Interviewer: The starting design is a nanobody against the ribonuclease P protein component from Fibrobacteraceae.

Target: MASLKFYRLRSPSQFRQISVHGKFVRSPSLTMKWIKSPDSLCRFCFVVKKKNGNAVYRNRCRRILRPFFFEASSQMKEPVWAMIFVNENHEDMTPEKLRESANKLLSKMEKSFL

Nanobody: DVQLVESGGGLVQPGGSLRLSCAASGFTDDLLNMGWFRQAPGKEREFIGAIVIILGIIFYAVSEKGRFTISRDNSKNTLYLQMNSLRPEDTAVYYCAAESLRNVQDGGFDYWGQGTLVTVSS

Folding the sequences together gives this model.
């Protein structure tokens, strides 16, 4: 069985579609701007700004978020393209808090499918 | 808390060029997108293109076919619109706009400049 593949947002056209058509969903630690996927694949871009923390912290956020979202994408009713932003929180974010915020984010997004 | 000021508009002959500038100030750290729109007399505002600020990725309206180029001076928080091969139908007020991550409404730009008039006429 093939492992989960990381699909990325890469092209200007992809970012245009999210920017023009996307919806915001918010949680305590994360904000997402998303659309339903035009190509039936889940694609993510994780944005952690320098003001969120140092390089070690920023890389840790990405290492927690990437596998969480790609694993979750296999259980979603509809594939999505999303930009995911870490909110302006200080460096006290634990992996548990980050995953909890990610779960809330996905739950809110999936309610809009119905 | 974000201010946008456009400049560079004016009268130009068909086939000519203009470069518009947009200076951003205030809370620019929370910006997601900066972009250009235009509005011709009696028409709806039309998207031209934008840049994803933190990523540096530039995108254009699907209808835009290469006469306009967006660029940015990161050191001065200035967005540019280079317009070439101008035609009379490009006559419009050109607006700079920005979208903030703190936007409470879905879709769209929260902050707008006052606009700069471009007139393309013989």
């Amino acid at each position: 069985m093939a492992s989960l593949k990381f699909y990325r947002l890469r092209s200007p056209s992809q970012f245009r579609q999210i920017s023009v058509h996307g919806k915001f969903v918010r949680s305590p630690s994360l904000t997402m701007k998303w659309i339903k996927s035009p190509d039936s694949l889940c694609r993510f871009c994780f944005v952690v700004k320098k003001k969120n923390g140092n390089a070690v912290y920023r890389n840790r956020c990405r290492r927690i978020l990437r596998p969480f979202f790609f694993e979750a994408s296999s259980q979603m009713k509809e594939p999505v393209w999303a930009m995911i932003f870490v909110n302006e929180n200080h460096e006290d974010m634990t992996p548990e808090k980050l995953r909890e915020s990610a779960n809330k984010l996905l739950s809110k997004m999936e309610k809009s499918f119905l | 808390d974000v201010q946008l000021v456009e400049s560079g508009g004016g009268l130009v002959q068909p086939g000519g060029s203009l470069r518009l500038s947009c200076a951003a100030s205030g809370f620019t750290d929370d910006l997601l997108n900066m972009g250009w729109f235009r509005q011709a007399p009696g028409k709806e505002r039309e998207f031209i293109g934008a840049i994803v600020i933190i990523l540096g990725i530039i995108f254009y309206a699907v209808s835009e076919k290469g006469r306009f180029t967006i660029s940015r001076d990161n050191s001065k928080n200035t967005l540019y619109l280079q317009m070439n091969s101008l035609r009379p139908e490009d006559t419009a007020v050109y607006y700079c706009a920005a979208e903030s991550l703190r936007n409470v409404q879905d879709g769209g730009f929260d902050y707008w400049g006052q606009g700069t008039l471009v007139t393309v006429s013989s």

How does it sit?

Designer: Every structure and binding effect here is a prediction from computer-modelled interfaces, with nothing measured. Numbering is sequential, without an antibody scheme. In the binder's CDR1 loop, Asp29 and Asp30 meet the target's Lys49 and Lys51. CDR2 lays hydrophobic side chains over target Pro12, Phe15 and Val47, while CDR3 reaches Phe24, Arg26 and Lys33 on the target's strands.

Interviewer: What do V52I and L55V do in CDR2?

Designer: They bring a large predicted loss, so the start remains the baseline. Binder Leu55 rests against target Phe15, which binder Val52 grazes. Both replacements stay hydrophobic, suggesting that shape matters, but this design cannot be placed reliably enough to read its contacts.

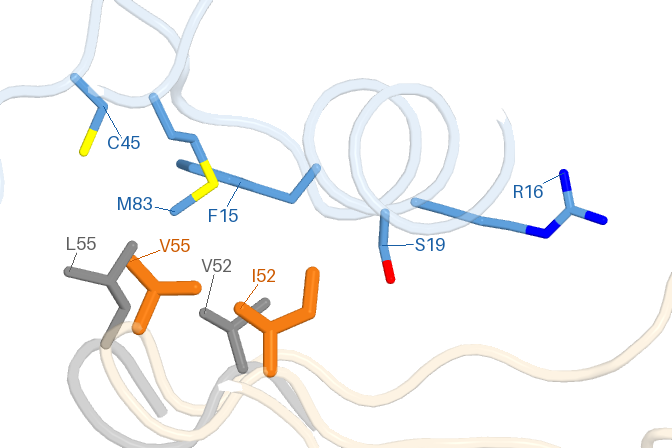
V52I and L55V near target Phe15 and Met83, with old side chains gray, new ones orange and target residues blue. These views use one predicted model apiece and draw its polar contacts as dashes; the text goes by what most predictions agree on, which may be fewer bonds.

Interviewer: And R102T in CDR3?

Designer: It ranks higher and becomes the baseline. Either side chain only brushes target Arg26, so removing a positive charge may ease repulsion. An unfavorable approach between binder Asp30 and target Glu88 also disappears.

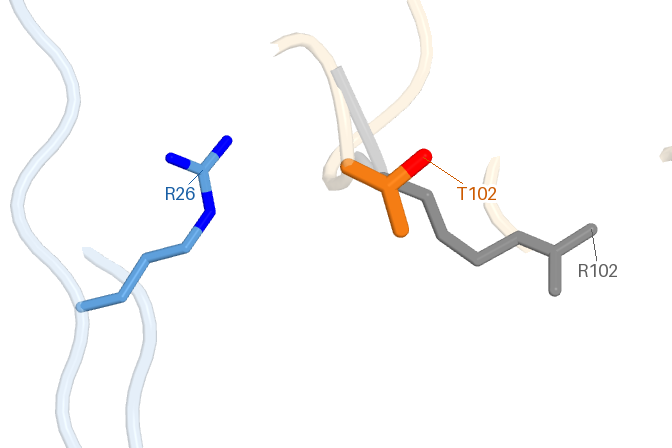
R102T beside target Arg26.

Interviewer: What about D30W in CDR1?

Designer: It is predicted to weaken binding, so Asp30 stays. Salt bridges to target Lys49 and Lys51 give way to tryptophan lying against target Asn87. Those lysines probably prefer a small polar partner.

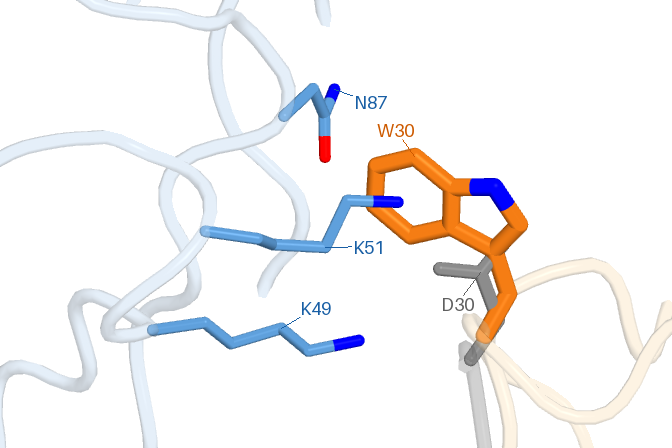
D30W with target Lys49, Lys51 and Asn87.

Interviewer: How do I54E and V104T fare?

Designer: They give a predicted gain, and both carry forward. In CDR2, Glu54 keeps isoleucine's contacts with target Val47 and Lys49, and its charge may suit this lysine-rich area. Binder position 104 has no lasting contact before or after, though neither swap can be credited alone.

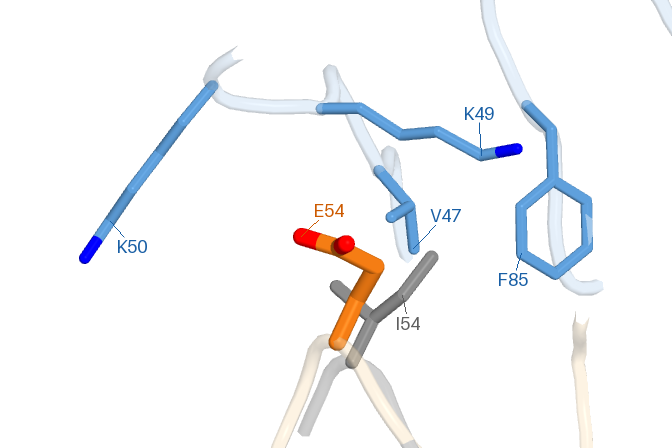
I54E among target Val47, Lys49, Lys50 and Phe85.

Interviewer: What happens with I58T and F109Y?

Designer: The design ranks lower and is set aside. CDR2 position 58 skims target Pro12 either way. In CDR3, Tyr109 gains a faint touch on target Ser19, while Asp106 loses its packing against target Lys23.

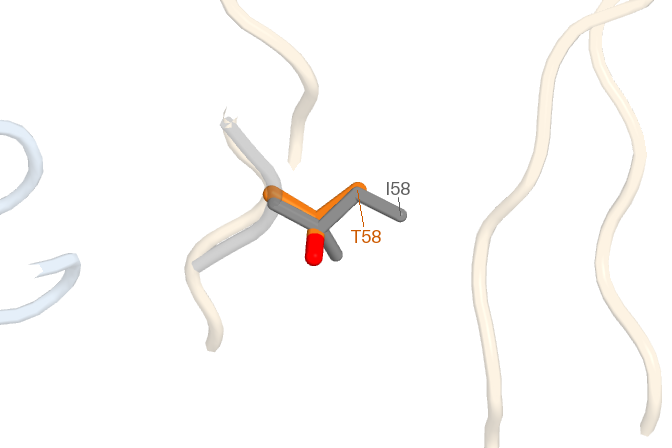
The I58T swap in close-up.

Interviewer: And I58T alone?

Designer: It ranks about level, leaving the baseline unchanged. Threonine skims target Pro12 just as isoleucine does. That points to F109Y as the source of the preceding loss, at least in that setting.

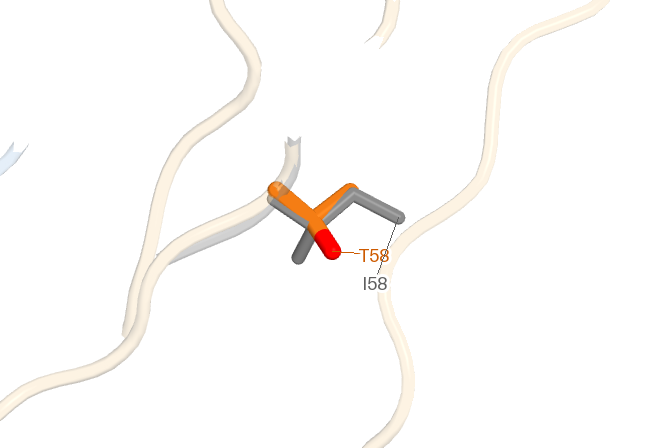
Binder position 58 with the I58T swap.

Interviewer: What comes of N33F, I53V and F109Y together?

Designer: They are predicted to strengthen binding and form the new baseline. In CDR1, Asn33's hydrogen bond to target Ser19 gives way to a phenylalanine ring against Ser19 and Met83. Binder Tyr109 now hydrogen-bonds to that serine, position 53 stays off the interface, and Asp106 again loses its packing with target Lys23. Plausibly, the ring adds hydrophobic contact while tyrosine takes over the polar role, but the gain belongs to the group.

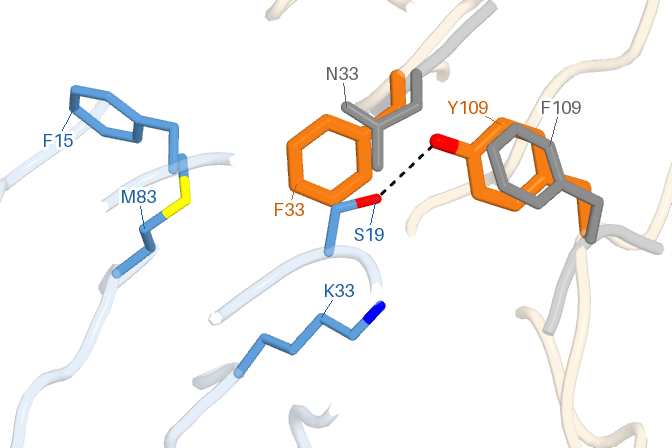
N33F and F109Y with target Phe15, Ser19, Lys33 and Met83.

Interviewer: How about F59D in CDR2?

Designer: It ranks far lower and is dropped. Phenylalanine spans Pro12, Phe15, Arg16 and Ser19 on a target helix. Aspartate keeps Pro12 and forms a salt bridge with Arg16, but gives up the rest. Binder Tyr60 and Val62 also lose hold of that arginine, although binder Phe47 gains contact. Charge pairing seems a poor substitute for broad aromatic coverage.

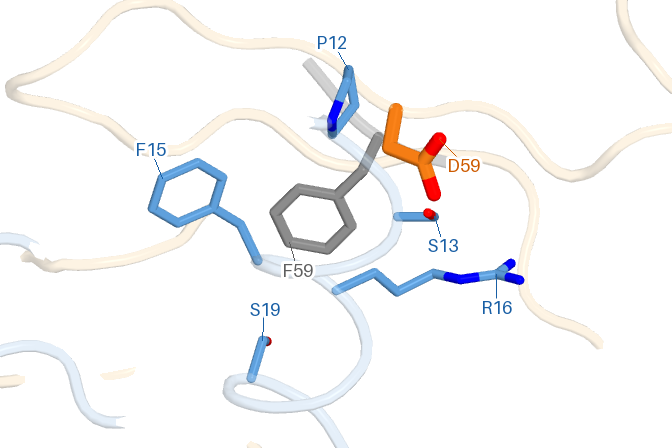
F59D beside target Pro12, Phe15, Arg16 and Ser19.

Interviewer: What about I58T, T102S and Q105L?

Designer: Predicted binding hardly moves, and none is kept. Binder positions 58 and 102 still only graze target Pro12 and Arg26 respectively, while 105 has no consistent partner either way.

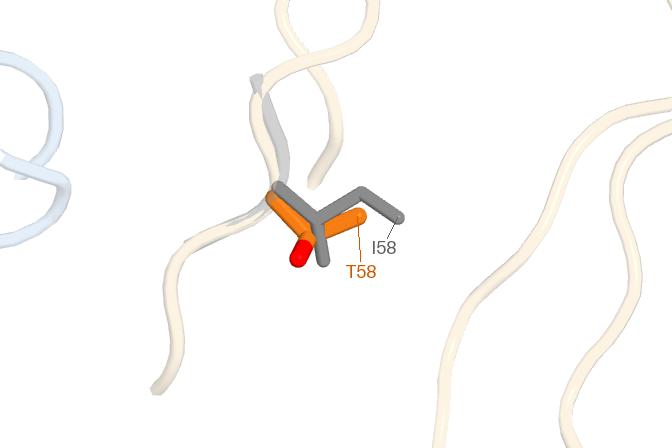
A close view of I58T.

Interviewer: And F33T, V52L and I57Y?

Designer: That is a large predicted loss, so the baseline holds. Binder Thr33 loses target Met83 and scarcely reaches Ser19. In CDR2, Leu52 adds target Met83 to its Phe15 contact, but Tyr57 keeps target Phe15 while losing Pro12. Binder Val62 also leaves target Arg16. Thinner coverage of the helix may be responsible, though no swap is isolated.

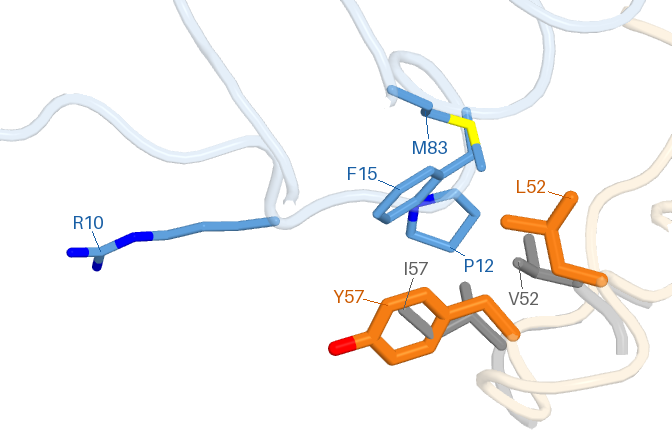
I57Y and V52L with target Arg10, Pro12, Phe15 and Met83.

Interviewer: Where do D29Y and N103D land?

Designer: They rank lower and are left behind. Binder Tyr29 preserves the backbone hydrogen bond to target Lys49 and the contact with Lys51. In CDR3, Asp103 loses asparagine's backbone bond to target Arg26, while Thr104 picks up target Phe24. The missing bond is a plausible cause.

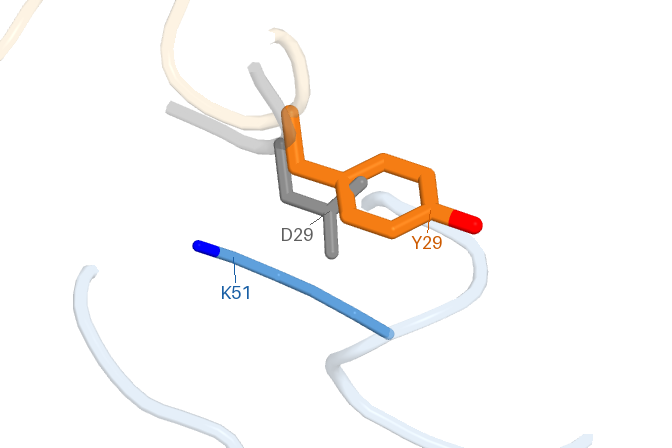
D29Y next to target Lys51.

Interviewer: What does F33P do?

Designer: It is predicted to weaken binding greatly, so Phe33 stays. The ring against target Ser19 and Met83 is gone, and no dependable binding arrangement emerges. Proline also restricts the backbone and lacks an amide hydrogen, which could disturb CDR1.

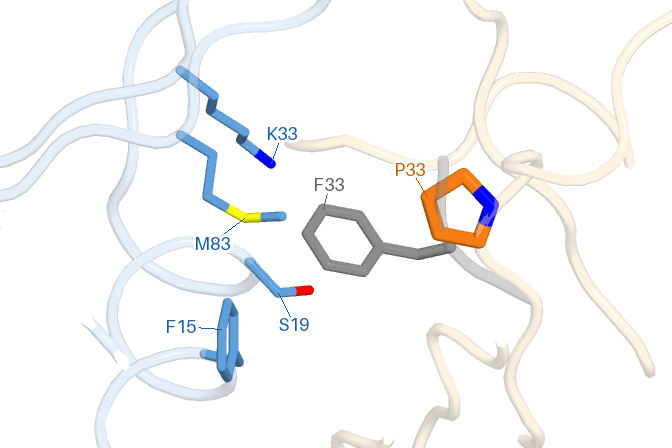
F33P laid onto the earlier design's pose, near target Phe15, Ser19, Lys33 and Met83.

Interviewer: And Q105L by itself?

Designer: The ranking is essentially unchanged, and glutamine stays. Neither side chain at this CDR3 position engages the target consistently.

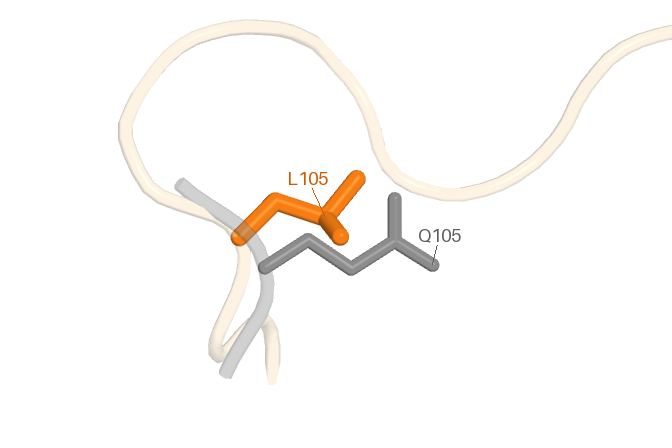
The Q105L swap in close-up.

Interviewer: What about G107R, also in CDR3?

Designer: It is predicted to be neutral and is not adopted. Arginine adds bulk and charge but, like glycine, finds no lasting partner on the target.

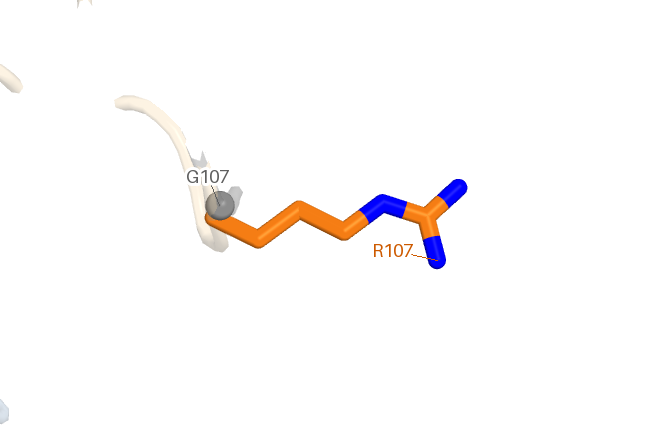
A close view of G107R.

Interviewer: How do T102N and N103S compare?

Designer: They rank about even, so the baseline stands. Binder position 102 still brushes target Arg26. Ser103 retains the backbone bond to that arginine and adds contact with target Phe24, while binder Asp106 engages target Lys23 and the Phe24 backbone. The contacts don't explain why no gain follows.

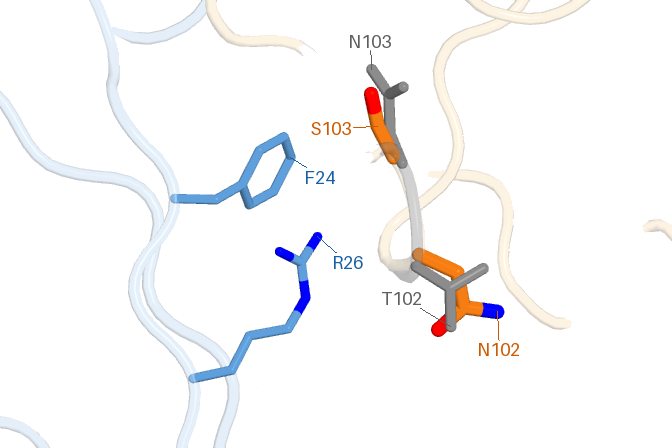
N103S and T102N beside target Phe24 and Arg26.

Interviewer: And D30N with N103S?

Designer: There is no clear predicted change, and neither carries forward. Binder Asn30 trades the salt bridges for a hydrogen bond to target Lys49, while binder Asp29 gains a salt bridge to target Lys51, perhaps compensating. Binder Ser103 and Asp106 behave as in the preceding design. Position 30 apparently can do without its charge here.

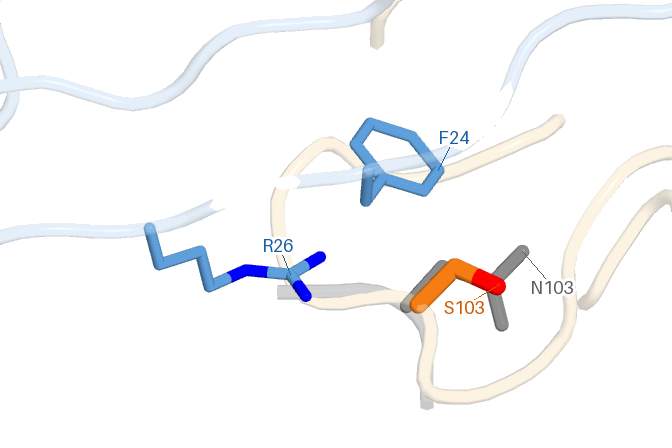
N103S with target Phe24 and Arg26.

Interviewer: What happens with E54Y and N103D?

Designer: They bring a predicted loss and are dropped. Binder Tyr54 lies against target Val47 and Lys49 as glutamate does, but without the charge. Binder Asp103 again loses the bond to target Arg26. Both designs containing N103D rank lower, which casts suspicion on it without isolating it.

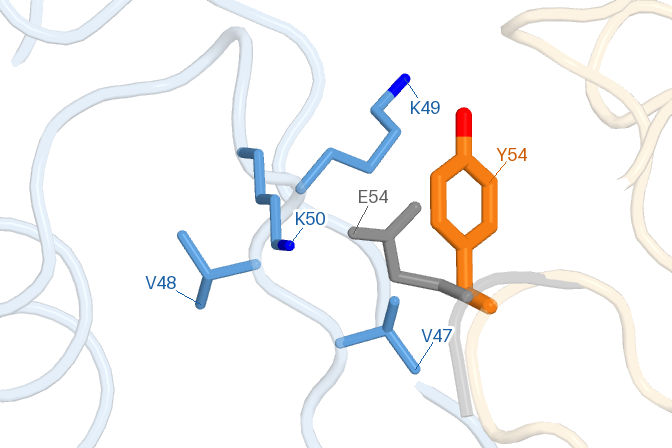
E54Y among target Val47, Val48, Lys49 and Lys50.

Interviewer: What about E54D, L55N and E99W?

Designer: The design ranks far lower and is not kept. In the baseline, Glu54 meets target Val47 and Lys49, Leu55 covers target Phe15 and Val47, and CDR3's Glu99 touches target Phe24 and forms a salt bridge with Lys33. Shortening the first, making the second polar and replacing the third with a bulky neutral ring could each hurt, but the new placement is too uncertain to tell.

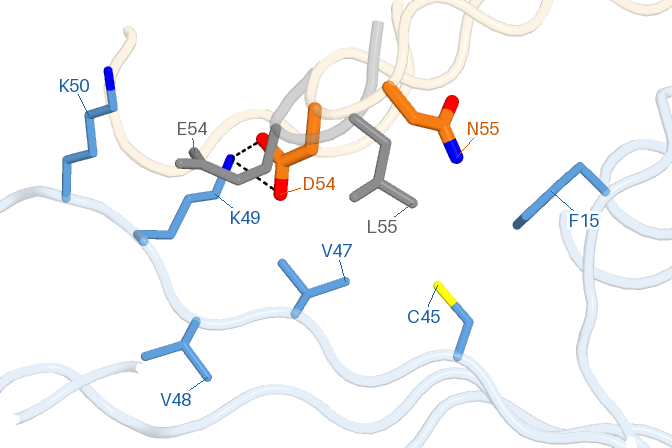
E54D and L55N near target Phe15, Val47 and Lys49.

Interviewer: Which design is best overall?

Designer: The one carrying N33F, I53V, I54E, R102T, V104T and F109Y. It ranks far higher than the start, with a confidently modelled interface.

Its sequence: DVQLVESGGGLVQPGGSLRLSCAASGFTDDLLFMGWFRQAPGKEREFIGAIVVELGIIFYAVSEKGRFTISRDNSKNTLYLQMNSLRPEDTAVYYCAAESLTNTQDGGYDYWGQGTLVTVSS

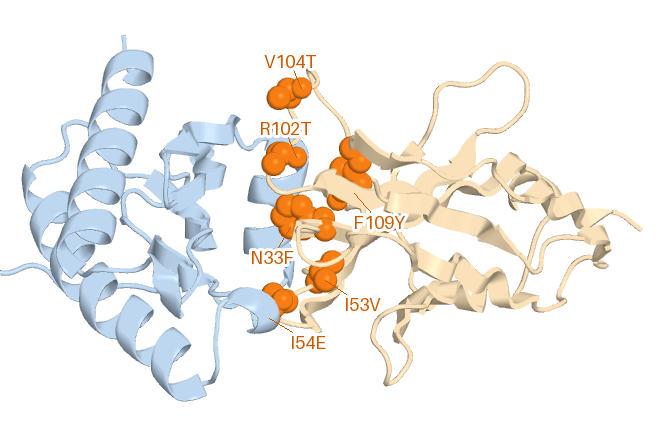
The whole final complex, with the target pale blue, the binder pale orange and side chains that differ from the start as orange spheres.

Interviewer: What does this target want from a binder?

Designer: The predictions favor hydrophobic coverage of the target helix from Pro12 to Ser19 and the neighboring strands. On the binder, that means aromatic Phe33 and Phe59, with aliphatic Val52, Leu55 and Ile57, while Leu32 and Leu101 cover target Phe85.

Around that core they favor polar partners: a small acidic or polar residue at binder position 30 and glutamate at 54 near target Lys49, Glu99 facing target Lys33, and Tyr109 bonding to target Ser19 when accompanied by binder Phe33. Asparagine or serine at binder position 103 preserves the backbone bond to target Arg26, and a small neutral residue suits 102 better than arginine. Binder positions 58, 105 and 107 tolerate the swaps tried.

They disfavor proline at 33, tryptophan at 30, aspartate at 59 and probably aspartate at 103. Even on this positively charged surface, an added acid is not expected to help if it costs hydrophobic coverage or a backbone hydrogen bond.